The target is a HEAT repeat domain-containing protein.

Target sequence: MSSKQPISRSLLLALSSLLLAACTTTGTGSISPAQTDSVWVQPTPQFRRKLLEQAERVPYIQRTEEMVEVIRFFVQARESAYDLLLGMAATSNSKVVGTALAALGETRDERLAPYVAALELRAEGGRQLQYERARCLVKLGDWAELPVLVSGLRDDELWYRALCAKALRDATHLSQGFDPDGDEEEREVAAQAWEAWLVARETDLY

Starting minibinder sequence: MSFLRRFLRSPRFRLARRLMPQFMEKRRRDADDGDGELSPDDWFKARILAEAMRDAVRELEELRRRSRR

All structures and effects on binding here are a prediction model's presumably sensible estimates, not measurements.

What happens when the starting binder takes R27Q, E37Q and L38Y? Its helix 2 residue R27 has no steady partner. In its loop, E37 grazes target Q62 and K95, while L38 rests against Q62 and makes a backbone hydrogen bond to K95.

Result: Computed binding goes down sharply, so the starting design remains the incumbent. Binder Q27 makes no steady contact, and Q37 and Y38 only brush target Q62. Losing the leucine's contacts may loosen the loop.

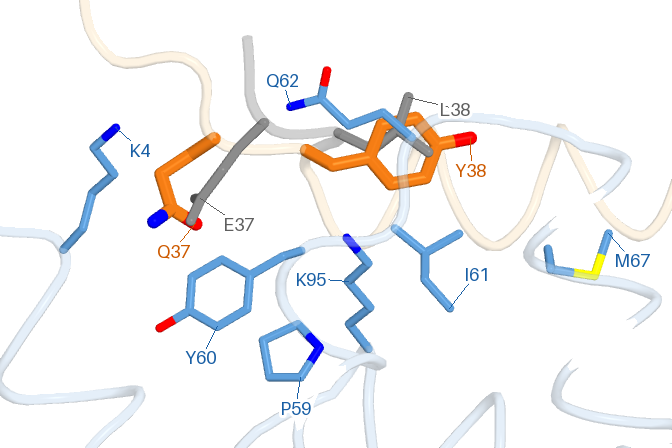
L38Y and E37Q near target Q62 and K95, with old side chains gray, new ones orange and target residues blue. Throughout, dashed lines are the polar contacts of just the one model drawn; only those that persist from model to model count as bonds in the text.

How does a mutant with Q22N and P40I fare? Binder Q22, in helix 2, hydrogen-bonds to target W159, and P40, in helix 3, lies against target K95.

Result: Predicted binding is greatly reduced. The isoleucine reaches target S94 as well as K95, but the shorter asparagine loses the bond to W159, a plausible cause.

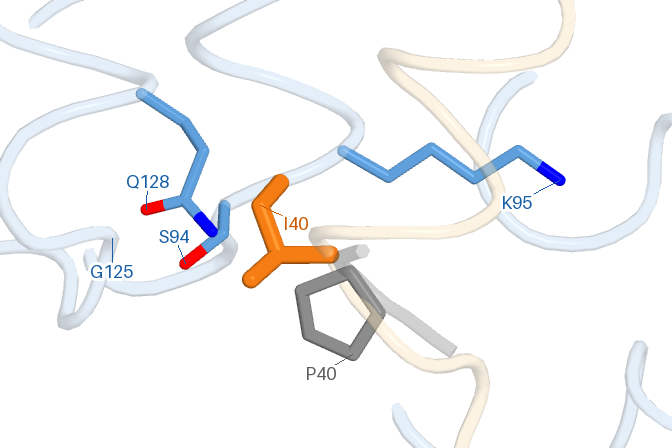
P40I near target S94 and K95, with the old binder overlaid on the new pose.

What about L38M and K45Q? Binder L38 contacts target Q62 and K95, and K45, in helix 3, leans on target W159.

Result: Computed binding goes up, and this mutant becomes the incumbent. Binder M38 packs against target Q62 and forms a backbone hydrogen bond to it, while Q45 keeps the W159 contact. Binder R12 and R47 gain packing with target R169 and G98, respectively. Flexible methionine may suit the loop, though either replacement could be responsible.

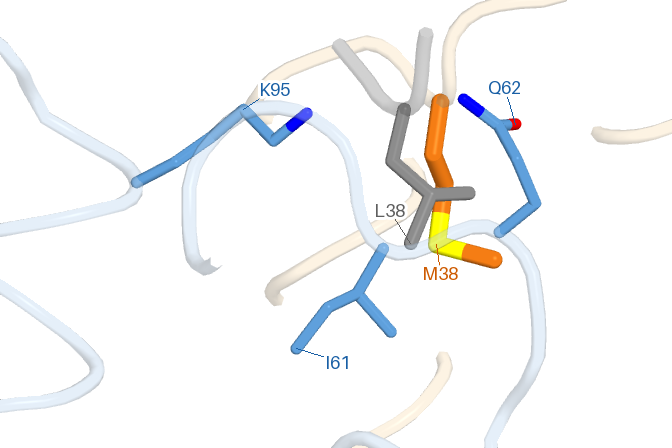
L38M near target I61, Q62 and K95, with the old binder overlaid on the new pose.

What do L19I and D35N do? Binder L19, in helix 2, sits against target L158 and W159, while loop residue D35 has no steady partner.

Result: Predicted binding is much reduced. Binder N35 stays unengaged and I19 loses target L158. The hydrogen bonds from binder Q22 and M38 to target W159 and Q62 also disappear. Isoleucine branches close to the backbone and may fit this hydrophobic patch poorly.

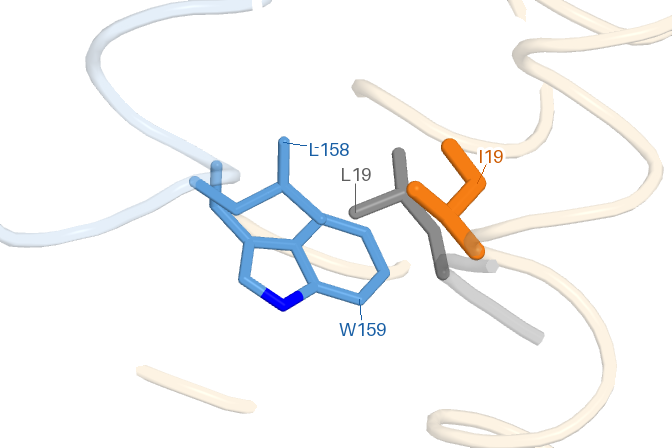
L19I beside target L158 and W159.

How does the binder respond to M20R, Q22E and G36L? Its helix 2 residue M20 lacks steady contacts, Q22 bonds to target W159, and loop residue G36 grazes target Q62.

Result: Computed binding goes far down. The pose shifts, and none of the new residues holds a steady contact. Glutamate lacks glutamine's hydrogen-bond donor, which may matter beside W159.

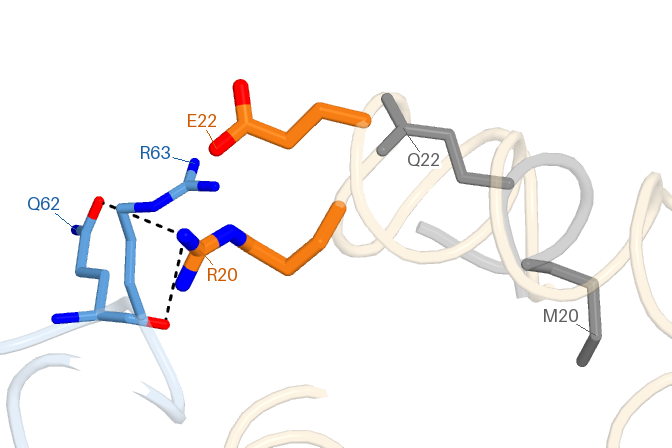
Q22E and M20R with target Q62 and R63, the old binder overlaid on the new pose.

What if G36L comes with S39T instead? In the binder's loop, G36 skims target Q62 and S39 has no steady partner.

Result: Predicted binding is reduced. Neither new residue engages the target, and binder D55 loses its salt bridge to target R169. The loop may need glycine's flexibility.

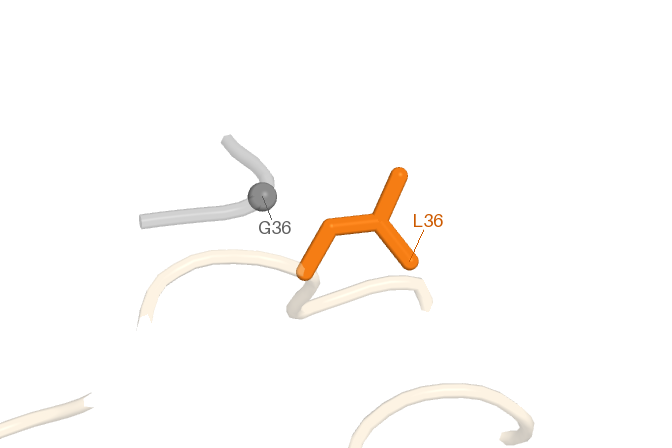
G36L, with no target residue close enough to draw.

What follows from P40A, D41T and W43A in helix 3? In the incumbent, P40 grazes target S94 and D41 grazes target Q128. Binder W43 packs against target I61, M67 and K95, and hydrogen-bonds to T99 and the K95 backbone.

Result: Predicted binding is improved, and all three replacements carry forward. Binder A40 rests on target S94 and K95, A43 keeps only K95, and T41 still grazes Q128. Elsewhere, binder R27 bonds to the target's Q62 backbone, and binder M38 and A46 gain target R63 and T64. Smaller side chains may let the binder settle closer.

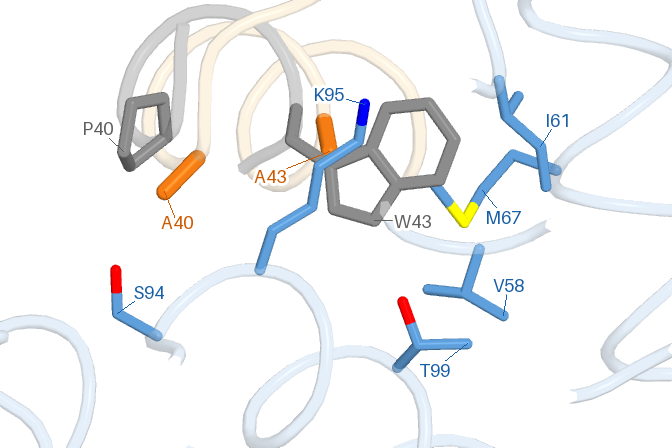
W43A and P40A among target I61, M67, S94, K95 and T99.

What happens with A43V and I48A? In helix 3, binder A43 touches target K95, and I48 lies against target W159 and L163.

Result: Computed binding goes down steeply. The valine adds target M67, but the alanine loses L163, and binder R47 loses its salt bridge to target E132. A gap in the hydrophobic packing is a likely contributor.

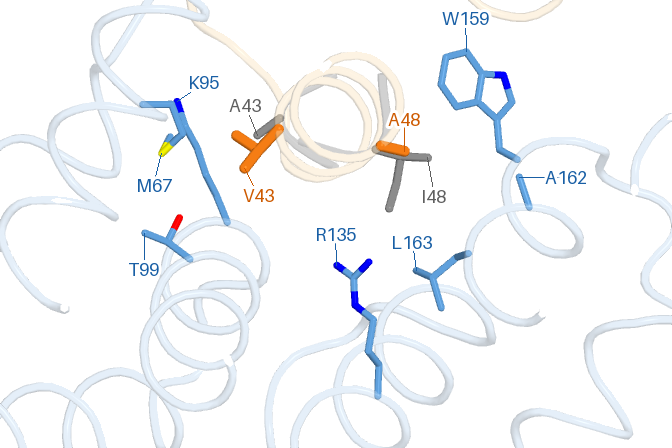
A43V and I48A with target M67, K95, W159 and L163.

How about L19F, A40R and R47E? Binder L19 touches target L158 and W159, and A40 touches target S94 and K95. Binder R47 pairs with target E132 and lies along M67, I71 and G98.

Result: Predicted binding is greatly reduced. The binder cannot be placed reliably, so contacts offer no explanation. Putting an acid opposite E132 could cause repulsion.

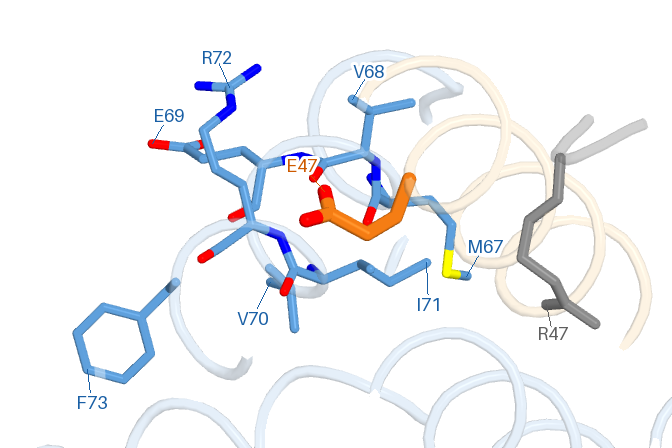
R47E overlaid on the earlier pose, near target M67 and I71.

What do E51P and D55E do to helix 3? Binder E51 forms a salt bridge with target R135 and touches K166, while D55 pairs with target K166 and R169.

Result: Computed binding goes far down, with no dependable pose to inspect. Proline probably disrupts the helix while also removing a favorable charge.

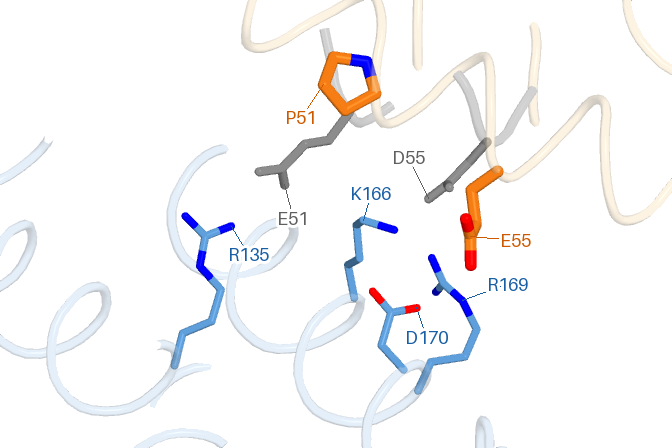
E51P and D55E overlaid on the earlier pose, near target R135, K166 and R169.

What if S39T is paired with A50L? Binder S39 now grazes target K95, and A50, in helix 3, lightly touches target T64 and V68.

Result: Computed binding goes up, giving a new incumbent. The new residues only brush target K95 and V68, which explains little. However, binder D35 and M38 gain backbone hydrogen bonds with target Q62 and I61, and binder E37 meets target Y60, suggesting a better-seated loop. Since S39T is tolerated here, G36L looks the likelier cause of their earlier joint loss.

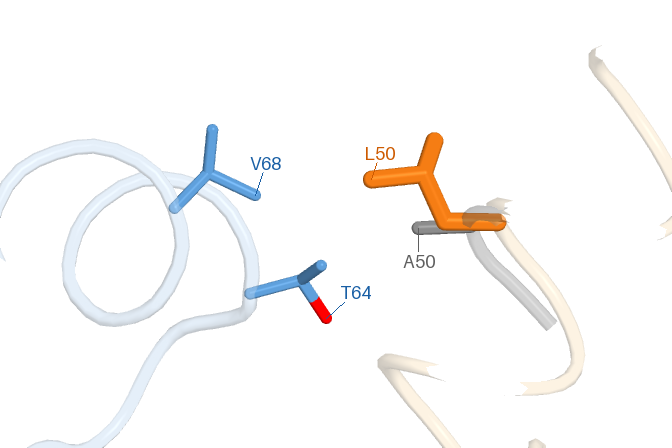
A50L beside target T64 and V68.

How do R18Y and E37R fare? Binder R18, in helix 2, touches target L158 and forms a salt bridge with D181. Binder E37 rests on target Y60.

Result: Predicted binding is reduced. The new arginine keeps Y60, but the tyrosine merely packs against D181, and binder D35 loses its bond to target Q62. The missing charge pair is a plausible cost.

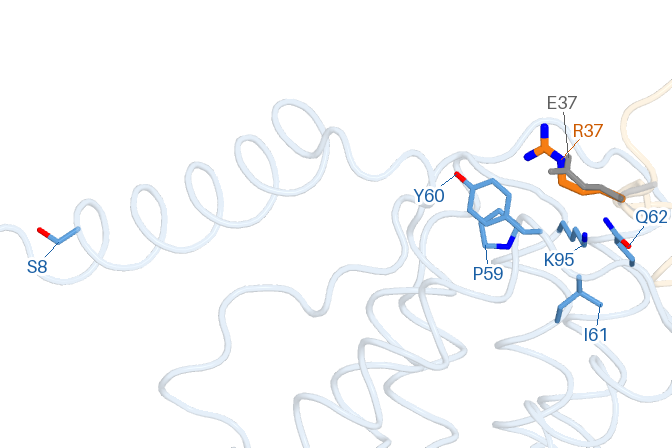
E37R near target Y60 and Q62.

What about L15I and Q45E? Binder L15, in helix 2, nestles among target L158, A162 and P180, and Q45 lies on target W159.

Result: Computed binding goes down sharply. The isoleucine touches target P180 and D181 but loses L158 and A162, while the glutamate stays on W159. Poorer hydrophobic packing, a negative charge against the aromatic ring, or both may be responsible.

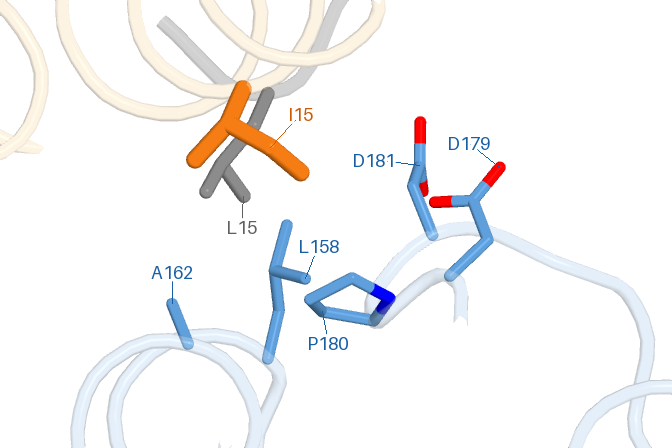
L15I among target L158, A162, P180 and D181.

What comes of Q22M and D55W? Binder Q22 hydrogen-bonds to target W159, and D55 pairs with target K166 and R169.

Result: Predicted binding is much reduced. The methionine lies against target L158 and W159, and the tryptophan against K166 and R169. This packing apparently cannot make up for the lost hydrogen bond and salt bridges.

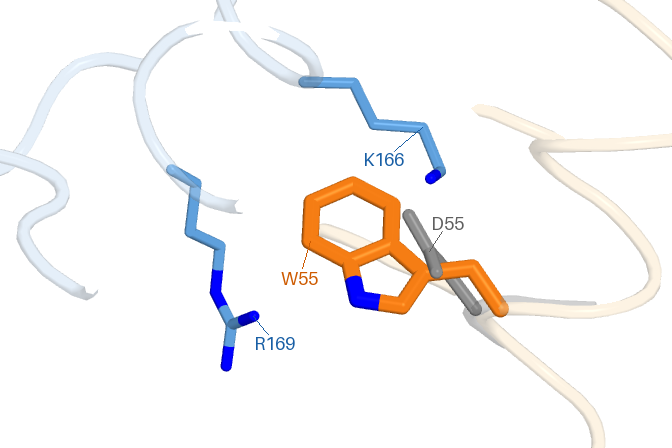
D55W beside target K166 and R169.

How does the binder take R27F and Q45M? Its R27 bonds to the backbone of target Q62, and its Q45 rests on target W159.

Result: Computed binding goes far down, and the pose is too uncertain to show why. Phenylalanine cannot supply arginine's hydrogen bond, which may contribute.

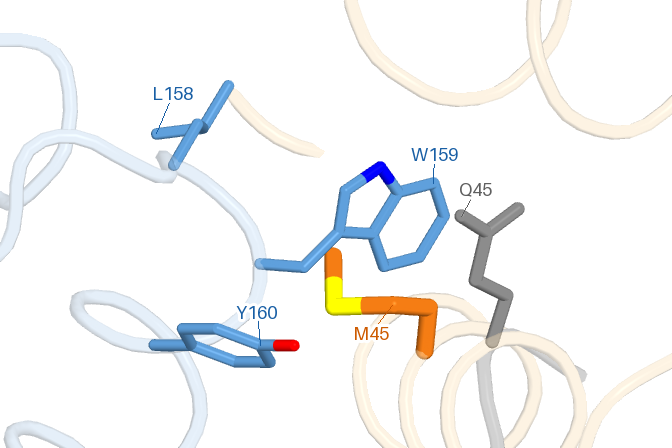
Q45M overlaid on the earlier pose, near target L158, W159 and Y160.

The best design overall carries L38M, S39T, P40A, D41T, W43A, K45Q and A50L. Its predicted binding is greatly improved over the start, and its interface is modelled with confidence.

Final sequence: MSFLRRFLRSPRFRLARRLMPQFMEKRRRDADDGDGEMTATDAFQARILLEAMRDAVRELEELRRRSRR

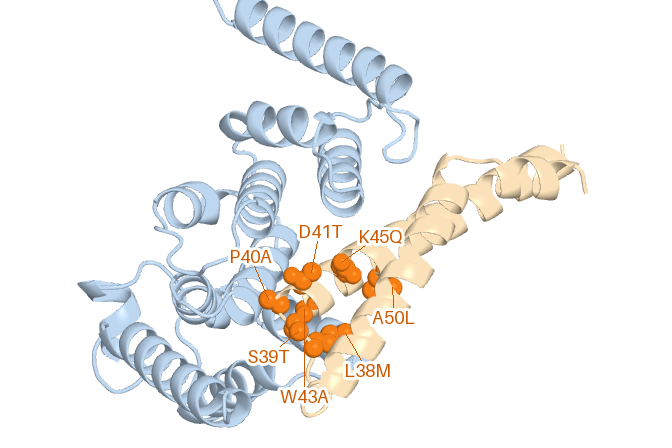
The final complex, with the target pale blue, the binder pale orange and side chains that differ from the start as orange spheres.

Because every mutant combines replacements, preferences at single positions are inferences. The predictions favor a hydrophobic core of binder L15, L19, F23, F44, I48 and L49 over the target patch around L158, W159 and L163, with neutral, polar Q22 and Q45 beside it. Around this core they favor complementary charges: binder R14, R18 and R47 opposite target D179, D181 and E132, and binder E51 and D55 opposite target R135, K166 and R169. They also favor small side chains at binder positions 40 and 43 against target K95, with binder R27, D35, E37 and M38 holding the target stretch from Y60 to T64.

The predictions argue against isoleucine at binder positions 15 and 19, leucine at 36, tyrosine at 38, alanine at 48 and proline at 51. They also disfavor giving up the salt bridges or the hydrogen bonds made by binder Q22 and R27.